# Side-chain changes in a minibinder against an Immunity 22 family protein

The target is an Immunity 22 family protein from Bacillaceae.

Target sequence: MKEKVSIWVGNFESKDEFLNYTNTEYTEDGDSISSNFEKDFNLIYYDRDLIEKEWVSQSKNNIKDLLKDFSYIDQLIQQFNYTNCEKKFNAAILIYNMEYNAKERKVKFKSNELEFVGVYQYRISIDDRW

Starting binder, 80 residues: MEKIVEFEIEGGDVILKIPKEIYDAAVKGVEYDEKSKDEIAEIRRLLKRLVRISAEGGDYELMELLVKKMDRLVRKIKNN

A model of the two together, with the target as the first chain:
């Protein structure tokens, strides 16, 4: 059975700006406060524990290099049609077990930008162990 | 690349392999490198959830996702 992961890539001027945009905060009562990322892309039904994200100081023009340390990357890289992009990126966000289907595709603010790339597939290995 | 955080299912038990220093920082509150405080906090949260899932009869697909995320977080800590 194949699972779905939704991928964003972008450019953020600094690690702090990336984290300020993407971090979920919690009240003392444990209620979550939506990040600006979640607000801009209208994300309401997903598992926040299944986000993986990264900002790198040196932008990459190859999405495989940008995503090299993400979970299931060995399966995901087989699905990318491009090894080099005209545009460089220094940030990525992956939400596992989630198929993004809202309207927002790209945001830009100040010198920052983030773009939805698509929904990709992966297979968990637990089925092979049972 | 060799995985640092792994889990196994053995005889109905969930067995987690995680470096002791990371476990001590995340679970016991042992002071750790400030550069890694966000990763340690997230590992603590993921460990708590893993224990709950195991106690509830095991959503093993979700367990694998959480363990892979912890493995990535530990690798980030080692590069900090």
């Amino acid at each position: 059975m194949k699972e779905k992961v939704s991928i964003w890539v972008g450019n953020f001027e600094s690690k702090d700006e990336f984290l300020n945009y993407t971090n979920t905060e919690y009240t003392e009562d444990g209620d979550s406060i939506s990040s600006n990322f979640e607000k801009d892309f209208n994300l309401i039904y997903y598992d926040r524990d299944l986000i993986e994200k990264e900002w790198v100081s040196q932008s990459k023009n190859n999405i495989k290099d940008l995503l090299k340390d993400f979970s299931y990357i060995d399966q995901l890289i087989q699905q990318f049609n491009y090894t080099n992009c005209e545009k460089k990126f220094n940030a990525a966000i992956l939400i596992y077990n989630m198929e993004y289907n809202a309207k927002e595709r790209k945001v830009k603010f100040k010198s920052n930008e983030l773009e939805f790339v698509g929904v990709y597939q992966y297979r968990i290995s637990i089925d092979d162990r049972w | 690349m060799e995985k640092i955080v792994e889990f196994e299912i053995e005889g109905g038990d969930v067995i987690l392999k995680i470096p002791k220093e990371i476990y001590d920082a995340a679970v016991k509150g042992v002071e750790y490198d400030e550069k890694s405080k966000d990763e340690i906090a997230e590992i603590r949260r993921l460990l708590k959830r893993l224990v709950r899932i195991s106690a509830e009869g095991g959503d093993y697909e979700l367990m694998e996702l959480l363990v892979k995320k912890m493995d990535r977080l530990v690798r980030k800590i080692k590069n900090n």

Every structure and outcome here is computed, and none rests on a binding measurement.

## Step 1: R49Q

Should R49Q be made, recognition of the target is predicted to deteriorate. The binder's Arg49, in helix 2, forms salt bridges with Asp47 and Asp49 in a target loop, whereas glutamine only grazes Asp49. A shorter, neutral side chain probably cannot replace a cation at this acidic patch. The starting design remains the incumbent.

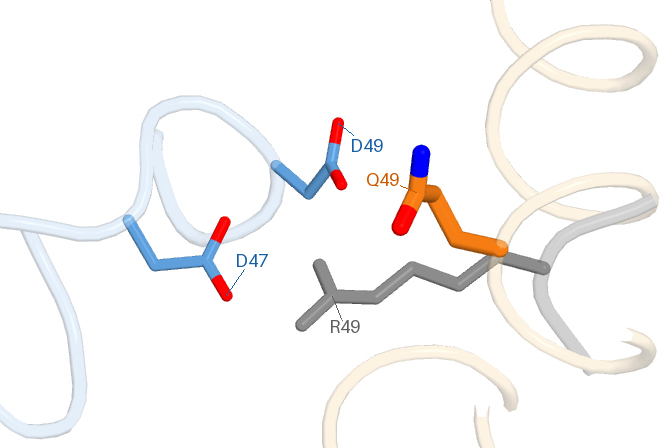
R49Q beside target Asp47 and Asp49, with the old side chain in gray, the new one in orange and target residues in blue. Dashes in these pictures mark polar contacts in a single prediction; the text counts only contacts that most of the models share.

## Step 2: M70L

With M70L in place, predicted binding is about the same as for the incumbent. Neither side chain at this helix 3 position engages the target consistently. Elsewhere, binder Arg49 gains packing against target Asp49, and binder Glu64 loses a hydrogen bond to the backbone of target Ile126. The change is not kept.

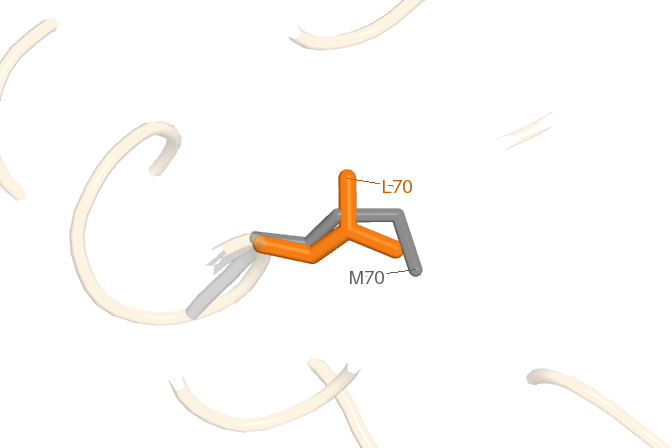
M70L, with no target residue near enough to draw.

## Step 3: R49E

For the R49E variant, binding is expected to be weaker than the incumbent's. The helix 2 salt bridges to target Asp47 and Asp49 disappear, and the glutamate puts a negative charge near Asp49. Together with step 1, this suggests that the patch prefers a positive partner, so Arg49 stays.

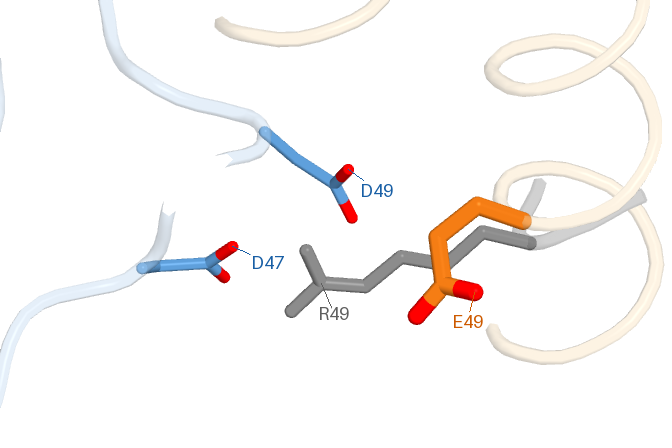
R49E with target Asp47 and Asp49.

## Step 4: E64Q

In a word, the prediction for E64Q is better. In binder helix 3, Glu64 hydrogen-bonds to target Tyr72 and Ser125 and to the backbone of Ser125 and Ile126. Glutamine keeps the bonds to Tyr72 and the Ser125 backbone, still rests against Ile124, and now meets Trp130.

Binder Lys3 and Phe7 also come against target Trp130, with Phe7 forming a backbone-to-backbone hydrogen bond, while binder Glu61 no longer lies near the like charge of target Asp127. A neutral amide, which both donates and accepts hydrogen bonds, may suit the target's aspartate-bearing tail better than a carboxylate does. This variant becomes the incumbent.

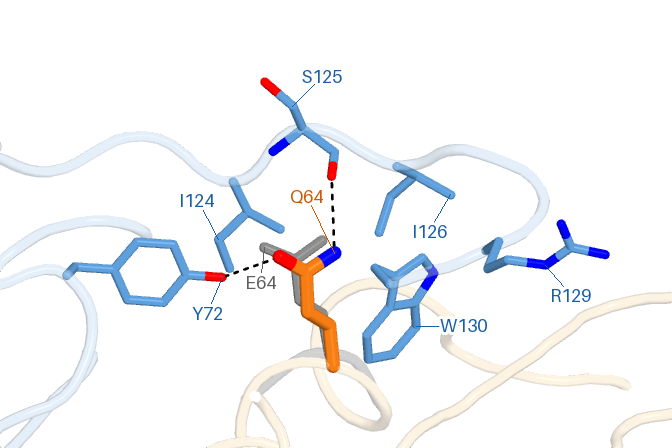
E64Q with target Tyr72, Ile124, Ser125, Ile126, Arg129 and Trp130.

## Step 5: K3N

Should K3N be made, predicted recognition continues essentially unaltered. Lys3, in the binder's opening loop, lies against target Trp130, and asparagine makes no lasting contact. Binder Phe7 also lets go of Trp130, and binder Ile9 loses its backbone bond to target Asp128. These tail contacts therefore appear dispensable and may not explain the gain in step 4. Lys3 is retained.

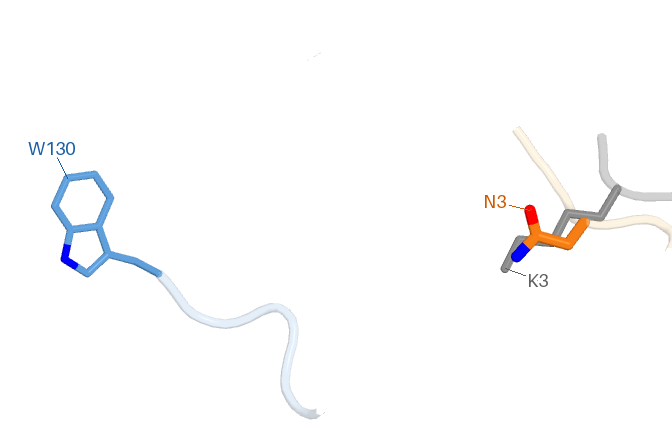
K3N with target Trp130.

## Step 6: K69I

With K69I in place, predicted binding is far weaker than for the incumbent. From helix 3, binder Lys69 hydrogen-bonds to the backbone of target Asp49 and Ile51 and lies against Glu52. The variant cannot be placed reliably on the target, so its contacts are unknown. Isoleucine has no amine to offer backbone carbonyls, which plausibly removes an anchor. The change is rejected.

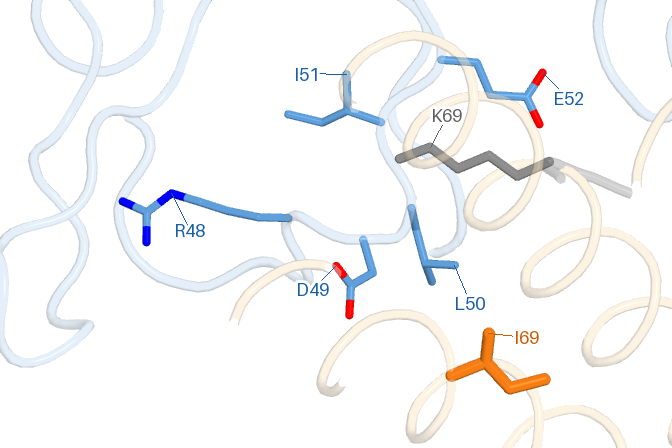
K69I laid onto the earlier design's pose, with target Arg48, Asp49, Leu50, Ile51 and Glu52.

## Step 7: R45E

For the R45E variant, expected binding is on par with the incumbent's. Binder Arg45, in helix 2, only brushes target Tyr26, and glutamate finds no regular partner. Charge reversal seems tolerable at this peripheral site, but the change is not adopted.

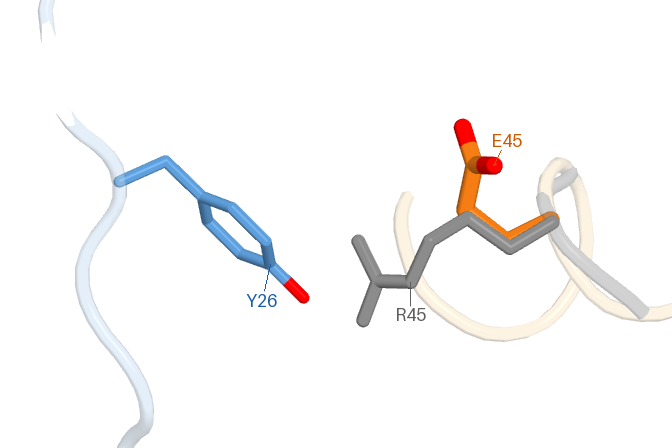
R45E with target Tyr26.

## Step 8: R72F

The one-word forecast for R72F is better. Binder Arg72, in helix 3, forms salt bridges with target Glu52 and Glu54, bonds to the Lys53 backbone and lies against Glu52 and Phe70. Phenylalanine gives up the polar interactions and sits against Glu52, Lys53 and Phe70.

Nearby, binder Lys68 gains a backbone hydrogen bond with target Ser71, and binder Lys76 settles against target Glu54. Some packing is lost, that of binder Arg49 and Lys69 with target Asp49 and of binder Leu65 with target Tyr96. A rigid ring covering Phe70 and the nonpolar parts of its neighbours is probably worth more here than salt bridges from a flexible side chain. E64Q/R72F becomes the incumbent.

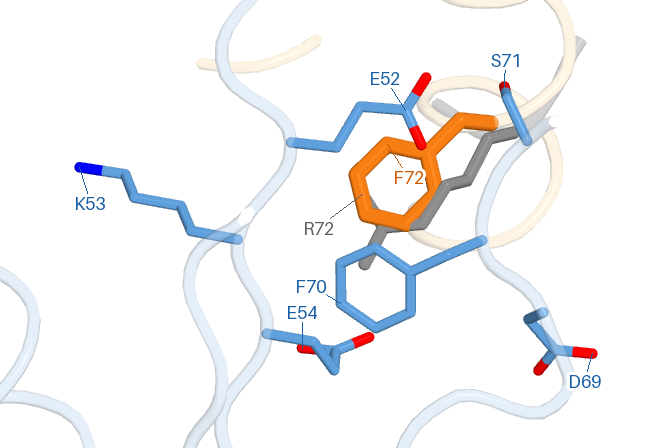
R72F with target Glu52, Lys53, Glu54, Asp69, Phe70 and Ser71.

## Step 9: E6R

Should E6R be made, recognition is expected to stay much as it is. Glu6, in binder strand 1, has only marginal contact with target Trp130, and arginine has none that persists. Binder Met63 gains contact with Trp130, while binder Ile9 and Tyr60 release target Asp128 and Ile126, respectively. The tail again shifts with little consequence, and Glu6 stays.

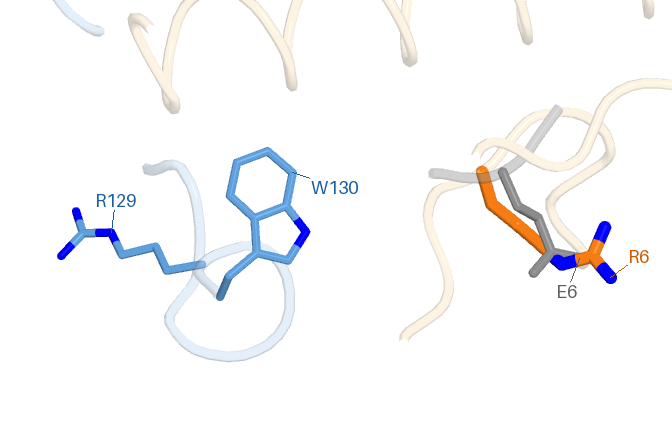
E6R with target Arg129 and Trp130.

## Step 10: E56A

With E56A in place, modelled binding is about equal to the incumbent's. Neither residue at this helix 2 position holds a contact with the target, which likely explains the indifference. The incumbent stands.

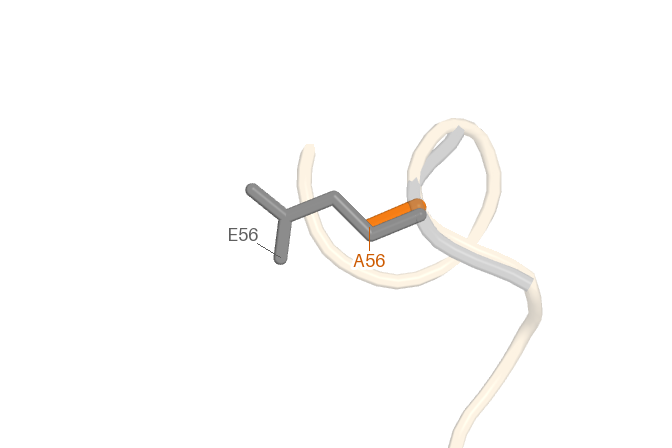
E56A, with no target residue within drawing range.

## Step 11: K3R

For the K3R variant, predicted binding matches the incumbent's. In the binder's opening loop, arginine lies against target Trp130 as lysine does. A salt bridge appears between binder Glu6 and target Arg129, and binder Arg75 bonds to the backbone of target Asp69, without evident benefit. The change is set aside.

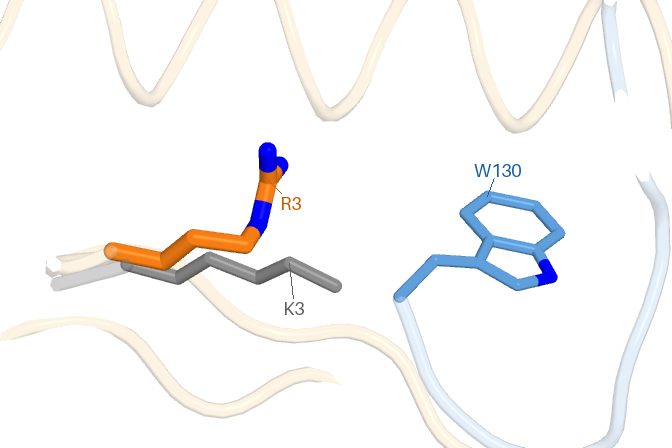
K3R with target Trp130.

## Step 12: E61D

In a word, E61D is predicted to be neutral. Binder Glu61, early in helix 3, pairs with target Lys2 and lies against Ile124 and Ile126. The shorter aspartate keeps only Ile124 and sits near the like-charged target Glu3, while binder Asn79 gains a hydrogen bond to target Asp69. The local losses would suggest a penalty, so the contacts do not readily explain the result. Glu61 is kept.

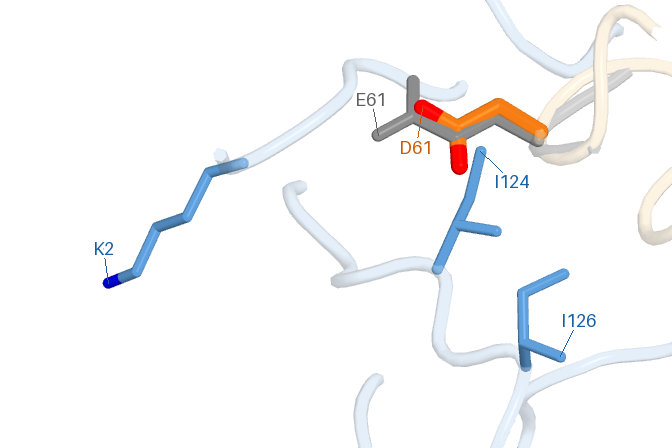
E61D with target Lys2, Ile124 and Ile126.

## Step 13: R45V

Should R45V be made, recognition is predicted to hold steady. In the present incumbent, Arg45 reaches from helix 2 to form a salt bridge with target Asp49, which valine scarcely contacts. The bridge may be redundant because binder Arg49 already serves that aspartate. The change is not carried forward.

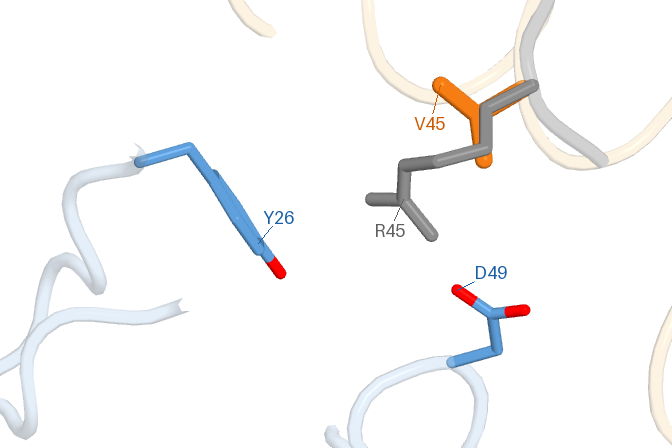
R45V with target Tyr26 and Asp49.

## Step 14: Y60L

With Y60L in place, computed binding is level with the incumbent's. Tyrosine and leucine both rest against target Ile126 from binder helix 3, so the contact apparently needs neither a ring nor a hydroxyl. Tyr60 remains.

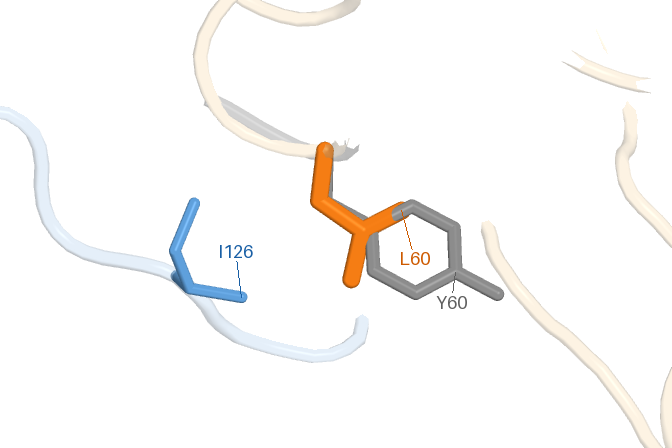
Y60L with target Ile126.

## Step 15: N80R

For the N80R variant, expected binding is comparable to the incumbent's. The binder's terminal Asn80 hydrogen-bonds to target Lys15, whereas arginine brings a positive charge near that lysine. A mobile chain end may absorb the mismatch. The incumbent is unchanged.

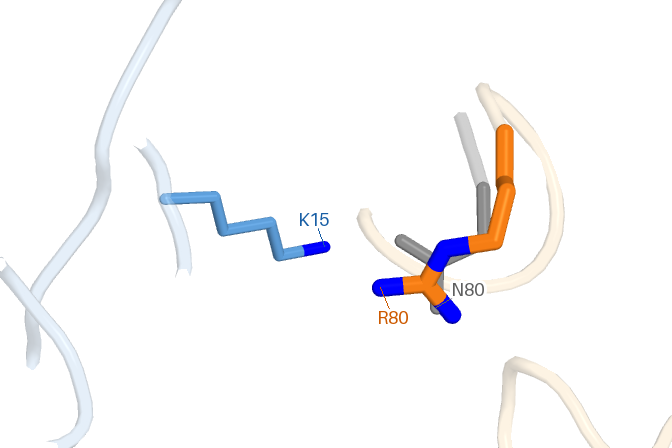
N80R with target Lys15.

## Step 16: K76P

The prediction for K76P, in brief, is far worse. Binder Lys76, late in helix 3, bonds to the backbone of target Lys53 and lies against Glu54. No dependable binding arrangement emerges for the variant. Proline cannot supply that bond and also disrupts helices, and this step cannot separate the two effects. The change is discarded.

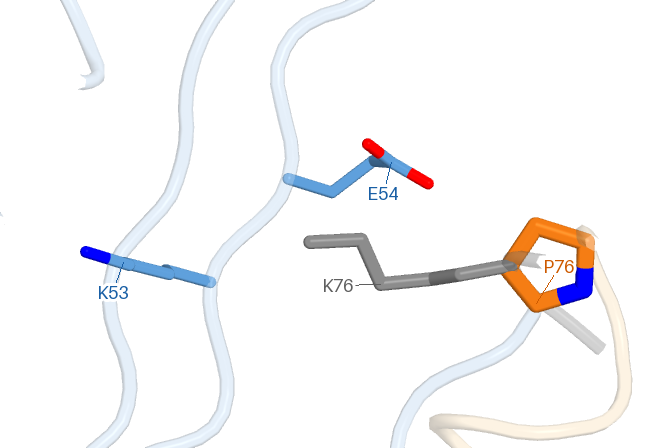
K76P laid onto the earlier design's pose, with target Lys53 and Glu54.

## Step 17: F72K

Should F72K be made, predicted recognition deteriorates. At this helix 3 site, lysine keeps contact with target Glu52 and Phe70 and adds a salt bridge to Glu54, but loses the ring's contact with Lys53. The bond between binder Lys68 and target Ser71 goes, as does binder Glu8's packing with target Arg129. Binder Leu65 and Lys69 regain target Tyr96 and Asp49, respectively.

This largely reverses step 8 and supports the inference that the site prefers an aromatic face to a flexible cation. Phe72 stays.

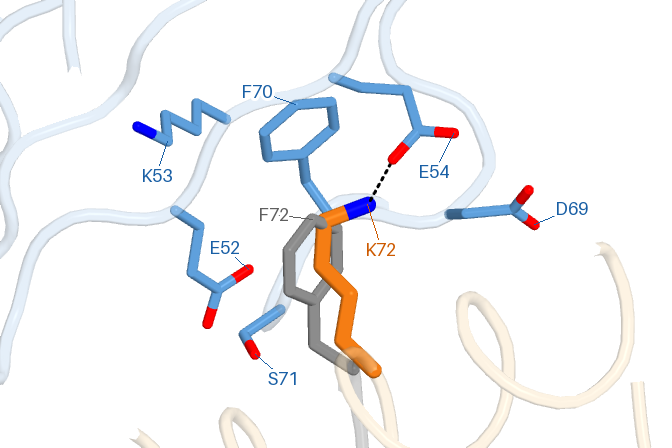
F72K with target Glu52, Lys53, Glu54, Asp69, Phe70 and Ser71.

## Step 18: L46I

With L46I in place, predicted binding is close to the incumbent's. Leu46, in binder helix 2, lies against target Asp49, which isoleucine only skims, and binder Glu8 loses its packing with target Arg129. Neither contact seems to contribute much, and Leu46 is retained.

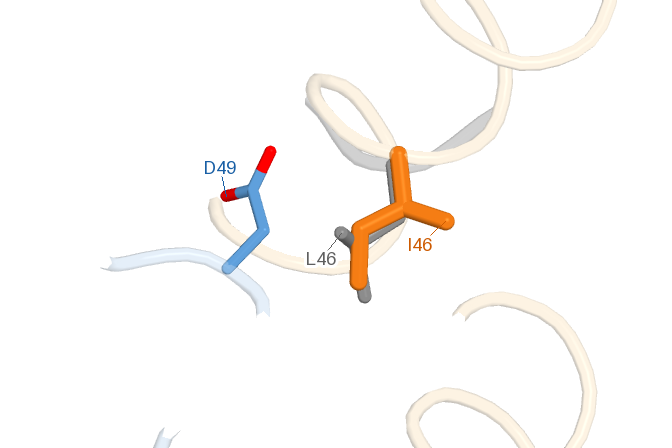
L46I with target Asp49.

## Step 19: F7S

For the F7S variant, binding is expected to be on par with the incumbent's. In binder strand 1, serine preserves phenylalanine's packing and backbone pairing with target Trp130 and adds a hydrogen bond to its backbone. Other contacts reshuffle, with binder Met63 replacing Lys3 against Trp130 and binder Tyr60 and Glu61 leaving target Ile126. Backbone pairing needs no ring, which may explain the tolerance. The change is not kept.

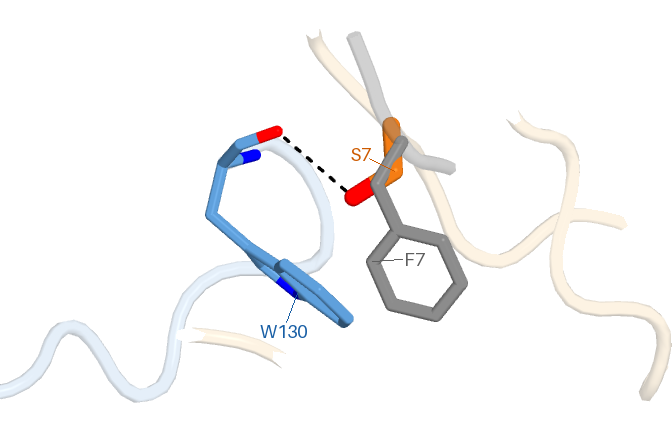
F7S with target Trp130.

## The final design

The best design overall is E64Q/R72F. It is predicted to bind far better than the starting design, and its interface is modelled with confidence.

Final sequence: MEKIVEFEIEGGDVILKIPKEIYDAAVKGVEYDEKSKDEIAEIRRLLKRLVRISAEGGDYELMQLLVKKMDFLVRKIKNN

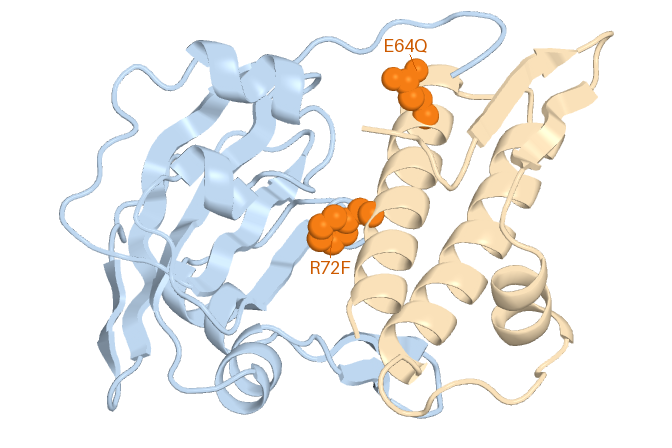
The final complex, with the target in pale blue, the binder in pale orange and the side chains that differ from the start as orange spheres.

## What the target wants from a binder

The predictions favor an interface carried by binder helix 3, with support from helix 2. They favor a neutral amide at position 64, beside target Tyr72 and Ser125, and an aromatic ring at position 72, against target Glu52, Lys53 and Phe70. Lysines at 69 and 76 supply hydrogen bonds to the target backbone, and arginine at 49 complements target Asp47 and Asp49. Binder Leu62 and Leu65 provide nonpolar contact around target Leu50, although neither is tested by substitution.

The predictions argue against glutamine or glutamate at binder position 49, glutamate at 64, isoleucine at 69, arginine or lysine at 72, and proline at 76. Positions 3, 6, 7, 45, 46, 56, 60, 61, 70 and 80 tolerate the changes tried. Contacts with the target's last few residues come and go with little predicted effect, and an added salt bridge does not by itself signal a better design.